Q: What surface of the target, dUTP diphosphatase, does this minibinder cover?

Target sequence: MSNQLQIKLLSDNATMPTRNHSTDAGFDIYAAETIILEPQEKALIATDIAVNIPKGYVGLLTSRSGVSSKTDLVIETGKIDAGFHGNMKINIKNDEEILEEWVSYHFSNVASDIEGNITLLDSEEVMTGSYKINKGDKLAQLVIVPIWTPELEVVEDFDSESDRGEKGFGSSGY

Starting binder: RDIFDEVEEIIDEVDSTPIDNYPNFKELFENFKEFVKDFKEVLEKGISEKEEKRFEKHIRRYIKSFKQEIKEIKEEQ

In silico complex, binder last:
Amino acid sequence: MSNQLQIKLLSDNATMPTRNHSTDAGFDIYAAETIILEPQEKALIATDIAVNIPKGYVGLLTSRSGVSSKTDLVIETGKIDAGFHGNMKINIKNDEEILEEWVSYHFSNVASDIEGNITLLDSEEVMTGSYKINKGDKLAQLVIVPIWTPELEVVEDFDSESDRGEKGFGSSGY
Amino acid sequence: RDIFDEVEEIIDEVDSTPIDNYPNFKELFENFKEFVKDFKEVLEKGISEKEEKRFEKHIRRYIKSFKQEIKEIKEEQ
């Protein structure tokens, strides 16, 4: 296998994935669109990137610590299968809570960016705790991982015994 | 540190910064002062510890952004 991963930039809105160091696990993945996420909102954010992951591997499209440690944004890890050539989407949620006592004072033209800094919105008011994700924001990372994709064999008994046996989460209390 | 000590400190710092030519910063600062006023009002009514910490979290985000902007403004002069 060559030491290259084929990618397609699906539009002019795409930002080329980057890696800071050649041995780093992940490529930085950028948002291809601008969106506002109010508290508890979810979205699938386009990257406008497609990848040609080879058989025997999976792409994990996941959070980066630069965002997850500074914000209330939560990224659900996406699994990019070998042979999926569609637009990779970042599955993201603003995990900020909605509080009833907050309601009468919770709207303004202010949101946070992906660094957690406060920014003005042009002409719209949003709940306090909203995030504005801009096109070109370094939002996620893609990690390529070798995987084993065996055929399944149904058995009545396993060939080997284990110390854990059938006691996955009940053997010692969790 | 008391959050209101942090608020007083940033207000003093902004007051000593020439911001007339930075209309977005001025608007953010007015939004901040309104937010702090709202926080004081809900504290008097009584709010949960969870809600209080959420207000403080957002106040600190404002303060962080102001310190960064003030640094940039002073470097331009």

A: Binder helices 2 and 3 lie across a mixed surface. The target offers nonpolar side chains at L99, W102, V110, I118 and L120, with acidic D72, E96 and E97 alongside. All structures and binding outcomes here are computed by a model, with nothing measured.

Q: The first mutant is S65T. In binder helix 3, S65 hydrogen-bonds to the backbone of target I118. How does it fare?

A: It ranks higher and becomes the parent sequence. Threonine keeps that bond, and binder Q68 gains one to target N117. The added methyl may help seat the helix against this strand.

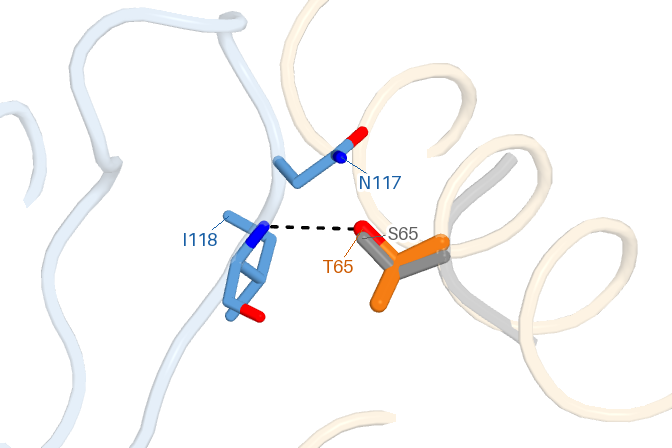
S65T beside target N117 and I118, with the old side chain gray, the new one orange and target residues blue. Only one of the repeated predictions is pictured each time, with dashes for its possible hydrogen bonds; the text counts only contacts that most of the models share.

Q: What about L28V with K64D? L28, in helix 2, rests on target L120, and K64 bonds to the backbone of target E115.

A: The prediction is essentially unchanged, so the parent sequence stays. Valine still reaches L120, while D64 has no lasting partner and the Q68 bond to target N117 disappears. Those bonds seem dispensable here.

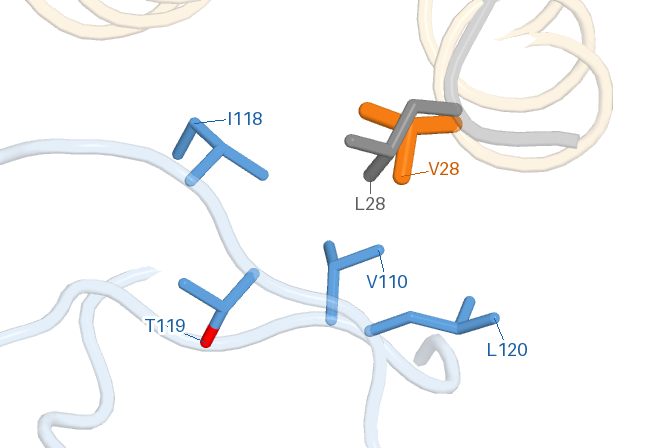
L28V with target V110, I118 and L120.

Q: H58 hydrogen-bonds to target E96 and lies against W102 and T128. What does H58Q do?

A: Predicted affinity increases, and the change is kept. Glutamine retains only the T128 contact, but binder R61 gains a salt bridge to target E96. Removing the ring may let the neighboring charges pair more easily.

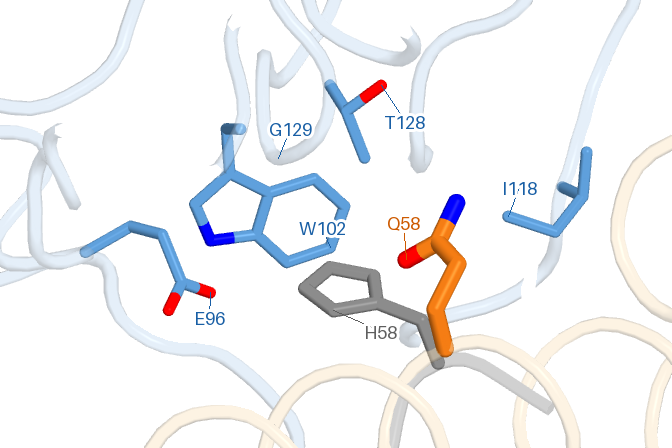
H58Q with target E96, W102 and T128.

Q: And N24M with T65S? N24 touches target L120, while T65 contacts target N117 and I118 and bonds to the I118 backbone.

A: This mutant comes out behind in the prediction and is dropped. Methionine still touches L120; serine keeps the bond but loses N117. That fits threonine's earlier advantage, though N24M could contribute.

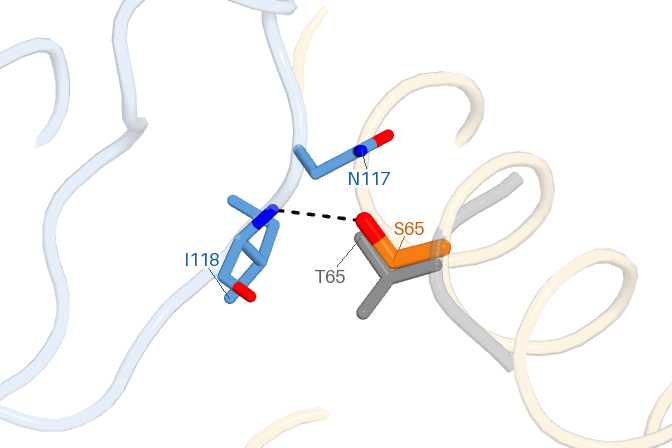
T65S beside target N117 and I118.

Q: E51 sits against target E101, acid beside acid, and K64 bonds to the target's E115 backbone. What comes of E51L with K64F?

A: It ranks about level and is not kept. L51 lies against target E101 and W102, and F64 against N117, whose bond to binder Q68 is lost. Gains and losses might cancel.

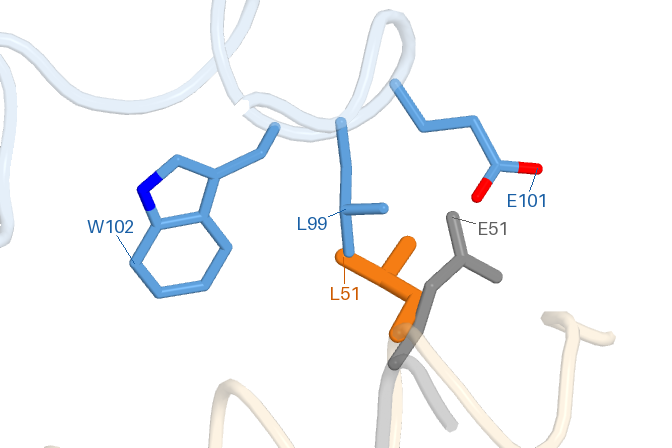
E51L, from the double mutant, with target L99, E101 and W102.

Q: What about E51L alone, replacing that same acid next to target E101?

A: Again the prediction holds steady, and the parent sequence stands. Leucine meets E101 and W102 as before, so the like charges apparently cost little, and K64F was probably hiding no benefit.

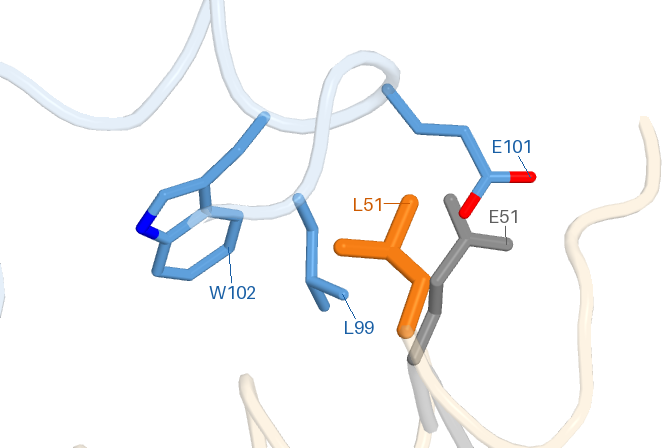
E51L alone with target L99, E101 and W102.

Q: The next mutant combines R54K, Q58F, Y62I and E76N. R54 forms a salt bridge with target E96 and touches L99 and W102. Q58 touches target T128, Y62 touches I118, and E76 has no regular partner.

A: It ranks far lower and is discarded. The binder shifts: K54 pairs with target E97, F58 and I62 meet F107, and N76 remains unengaged. Helix 2 loses contacts from L28 to target L120 and from N31 to N109. The bulky F58 may force the move, but no single change can be blamed.

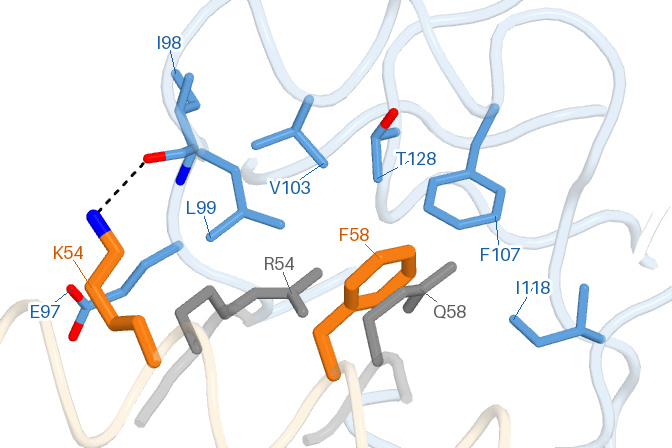
R54K and Q58F with target E97, L99, V103, F107 and T128.

Q: What does R54M do to the position that pairs with target E96 and touches L99 and W102?

A: It is predicted to stabilize the complex and is carried forward. Methionine gives up the salt bridge and lies against target E97 and L99. A nonpolar chain probably suits L99 better, and binder R61 is already there to pair with E96.

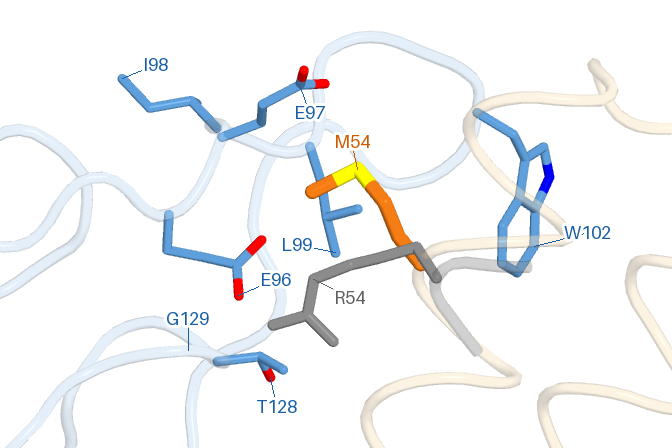
R54M with target E96, E97, L99 and W102.

Q: L28 rests on target L120, and Y62 on target I118. How about L28M with Y62Q?

A: The ranking barely moves, so neither is kept. The binder repositions, with M28 against target N117 and Q62 bonding to N117 and the I118 backbone. Binder N24 and E27 lose target L120, perhaps offsetting the new bonds.

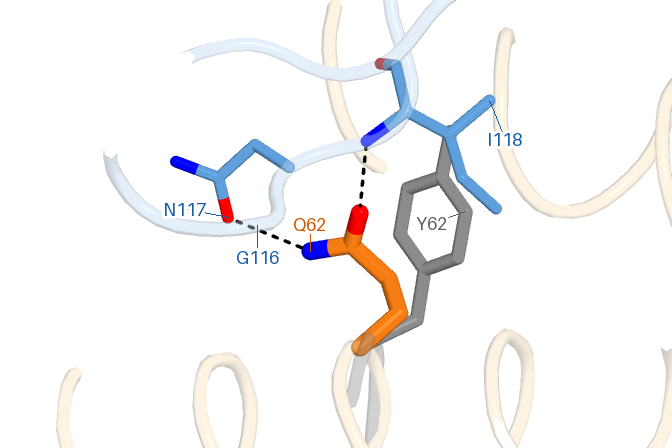
Y62Q near target G116, N117 and I118, with the old binder overlaid on the new pose.

Q: Now take N31I, E51Q, M54L and R61K together. N31 bonds to target N109, E51 adjoins E101, and M54 touches E97 and L99. R61 pairs with target D72 and E96 and touches I118.

A: This mutant comes out ahead in the prediction and becomes the parent sequence. I31 meets target V110, Q51 bonds to the backbone of I98 and E100, and L54 and K61 preserve their predecessors' contacts. Binder F35 and F55 also reach target L99. Better nonpolar packing and the backbone bonds plausibly help, though the credit cannot be divided.

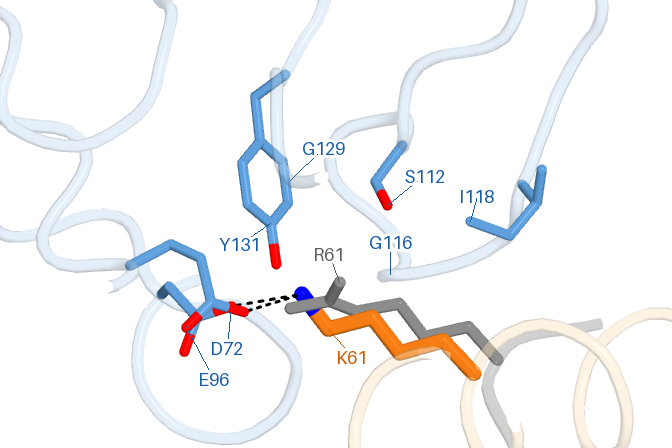
R61K with target D72, E96, I118 and Y131.

Q: L28 now nestles among target V110, I118 and L120. What happens with L28A?

A: Predicted affinity decreases sharply, and leucine stays. Alanine only grazes L120, probably leaving a gap in this hydrophobic patch. Valine and methionine, tolerated in earlier double mutants, offer more bulk.

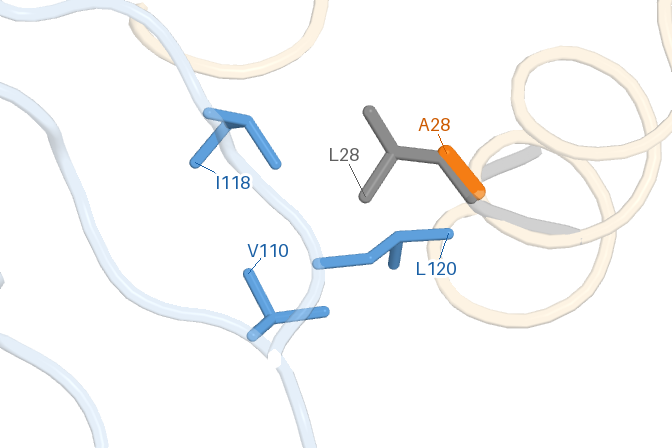
L28A with target V110, I118 and L120.

Q: And S48F with Y62P? S48, in a loop, just brushes target E100, while Y62 lies on target I118.

A: The pair falls far behind in the prediction and is dropped. F48 finds no stable partner. P62 still touches I118, but binder K61 loses that contact and K64 loses its bond to target E115. Proline, lacking a backbone NH, likely distorts helix 3, although it is not tested alone.

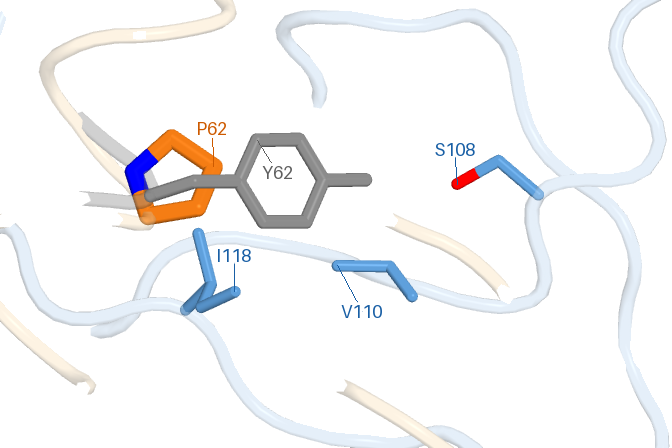
Y62P with target S108, V110 and I118.

Q: D38, in helix 2, has no consistent target contact, and Q68 bonds to target N117. What do D38A and Q68N give?

A: The mutant ranks higher, and both changes are kept. N68 preserves the bond, while A38 fits against target W102 and F107. Binder E34 and F35 also reach F107, and F35 gains V103. Removing a charge may let helix 2 settle onto this aromatic patch, though Q68N could share the credit.

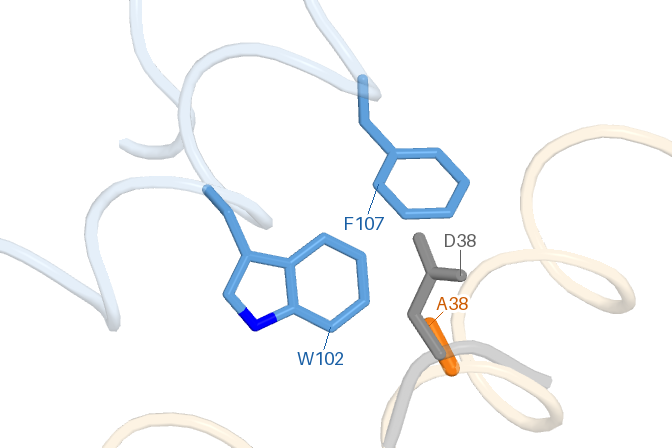
D38A with target W102 and F107.

Q: L54 lies against target E97 and L99. What about L54F?

A: It is predicted to destabilize the complex, so leucine remains. The ring touches target E96, L99, W102 and T128, but binder E34 and F35 lose F107, and F35 loses V103. Its bulk seems to gain local contacts at the expense of helix 2.

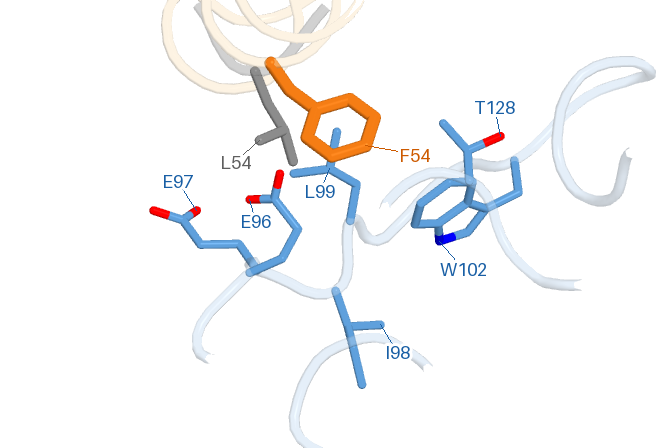
L54F with target E96, L99, W102 and T128.

Q: T65 touches target N117 and I118 and bonds to the I118 backbone. How does T65L compare?

A: It ranks lower and is set aside. Leucine touches I118 but has no hydroxyl for the bond, and binder K64 and N68 lose their bonds too. A small hydroxyl-bearing side chain appears to fit this strand better.

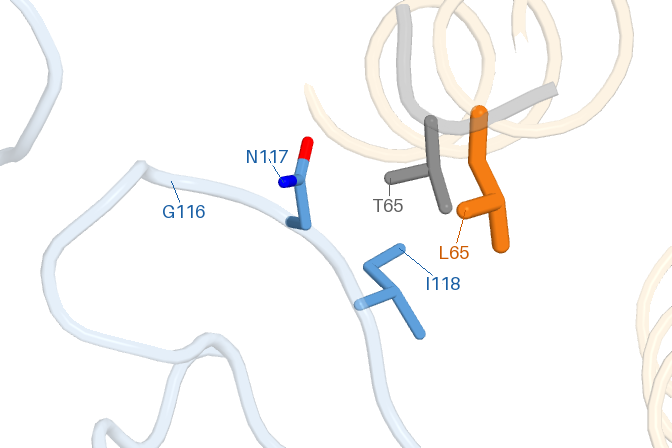
T65L with target G116, N117 and I118.

Q: K61 forms salt bridges with target D72 and E96 and touches I118. What does K61F do?

A: Predicted affinity decreases steeply, and lysine is retained. Phenylalanine keeps only the I118 contact, and binder Q58 loses a bond to target E96. Arginine and lysine both pair with these acids, so positive charge is probably what matters.

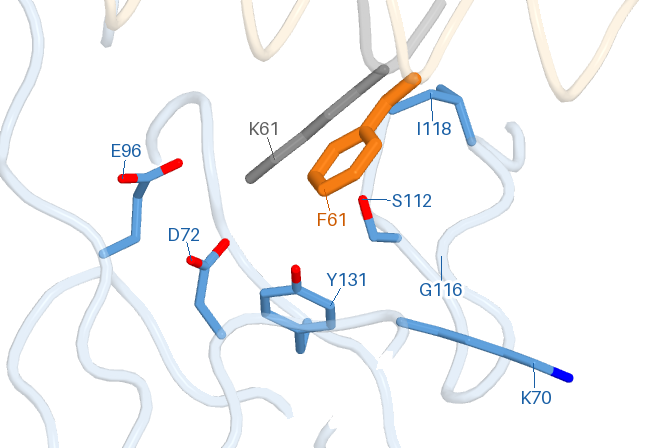
K61F with target D72, E96 and I118.

Q: Which design is best overall?

A: The parent sequence carrying N31I, D38A, E51Q, R54L, H58Q, R61K, S65T and Q68N. It ranks far higher than the start, and its interface is predicted with confidence.

Final binder: RDIFDEVEEIIDEVDSTPIDNYPNFKELFEIFKEFVKAFKEVLEKGISEKQEKLFEKQIRKYIKTFKNEIKEIKEEQ

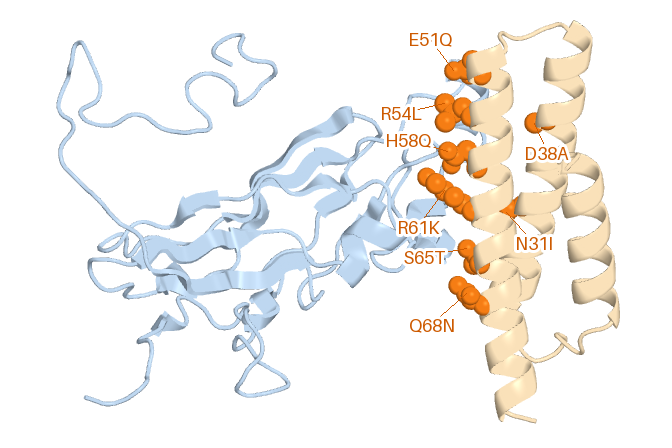
The final complex, with the target pale blue, the binder pale orange and side chains that differ from the start as orange spheres.

Q: What does this target want from a binder?

A: The predictions favor nonpolar packing along helix 2: a side chain larger than alanine at binder position 28 for target I118 and L120, and F35 against target L99, V103 and F107. I31 and a small, uncharged A38 fit too, though each arrives with other changes.

On helix 3, they favor a medium-sized nonpolar residue at 54 beside target L99, glutamine at 58, a positive charge at 61 for target D72 and E96, and threonine at 65 for the target's I118 backbone. Positions 51 and 64 appear more forgiving.

They argue against shrinking 28 to alanine, placing phenylalanine at 54 or 61, losing the hydroxyl at 65 and, less certainly, putting proline within helix 3. Extra contacts at one position are no assurance of a better prediction when neighbors lose theirs.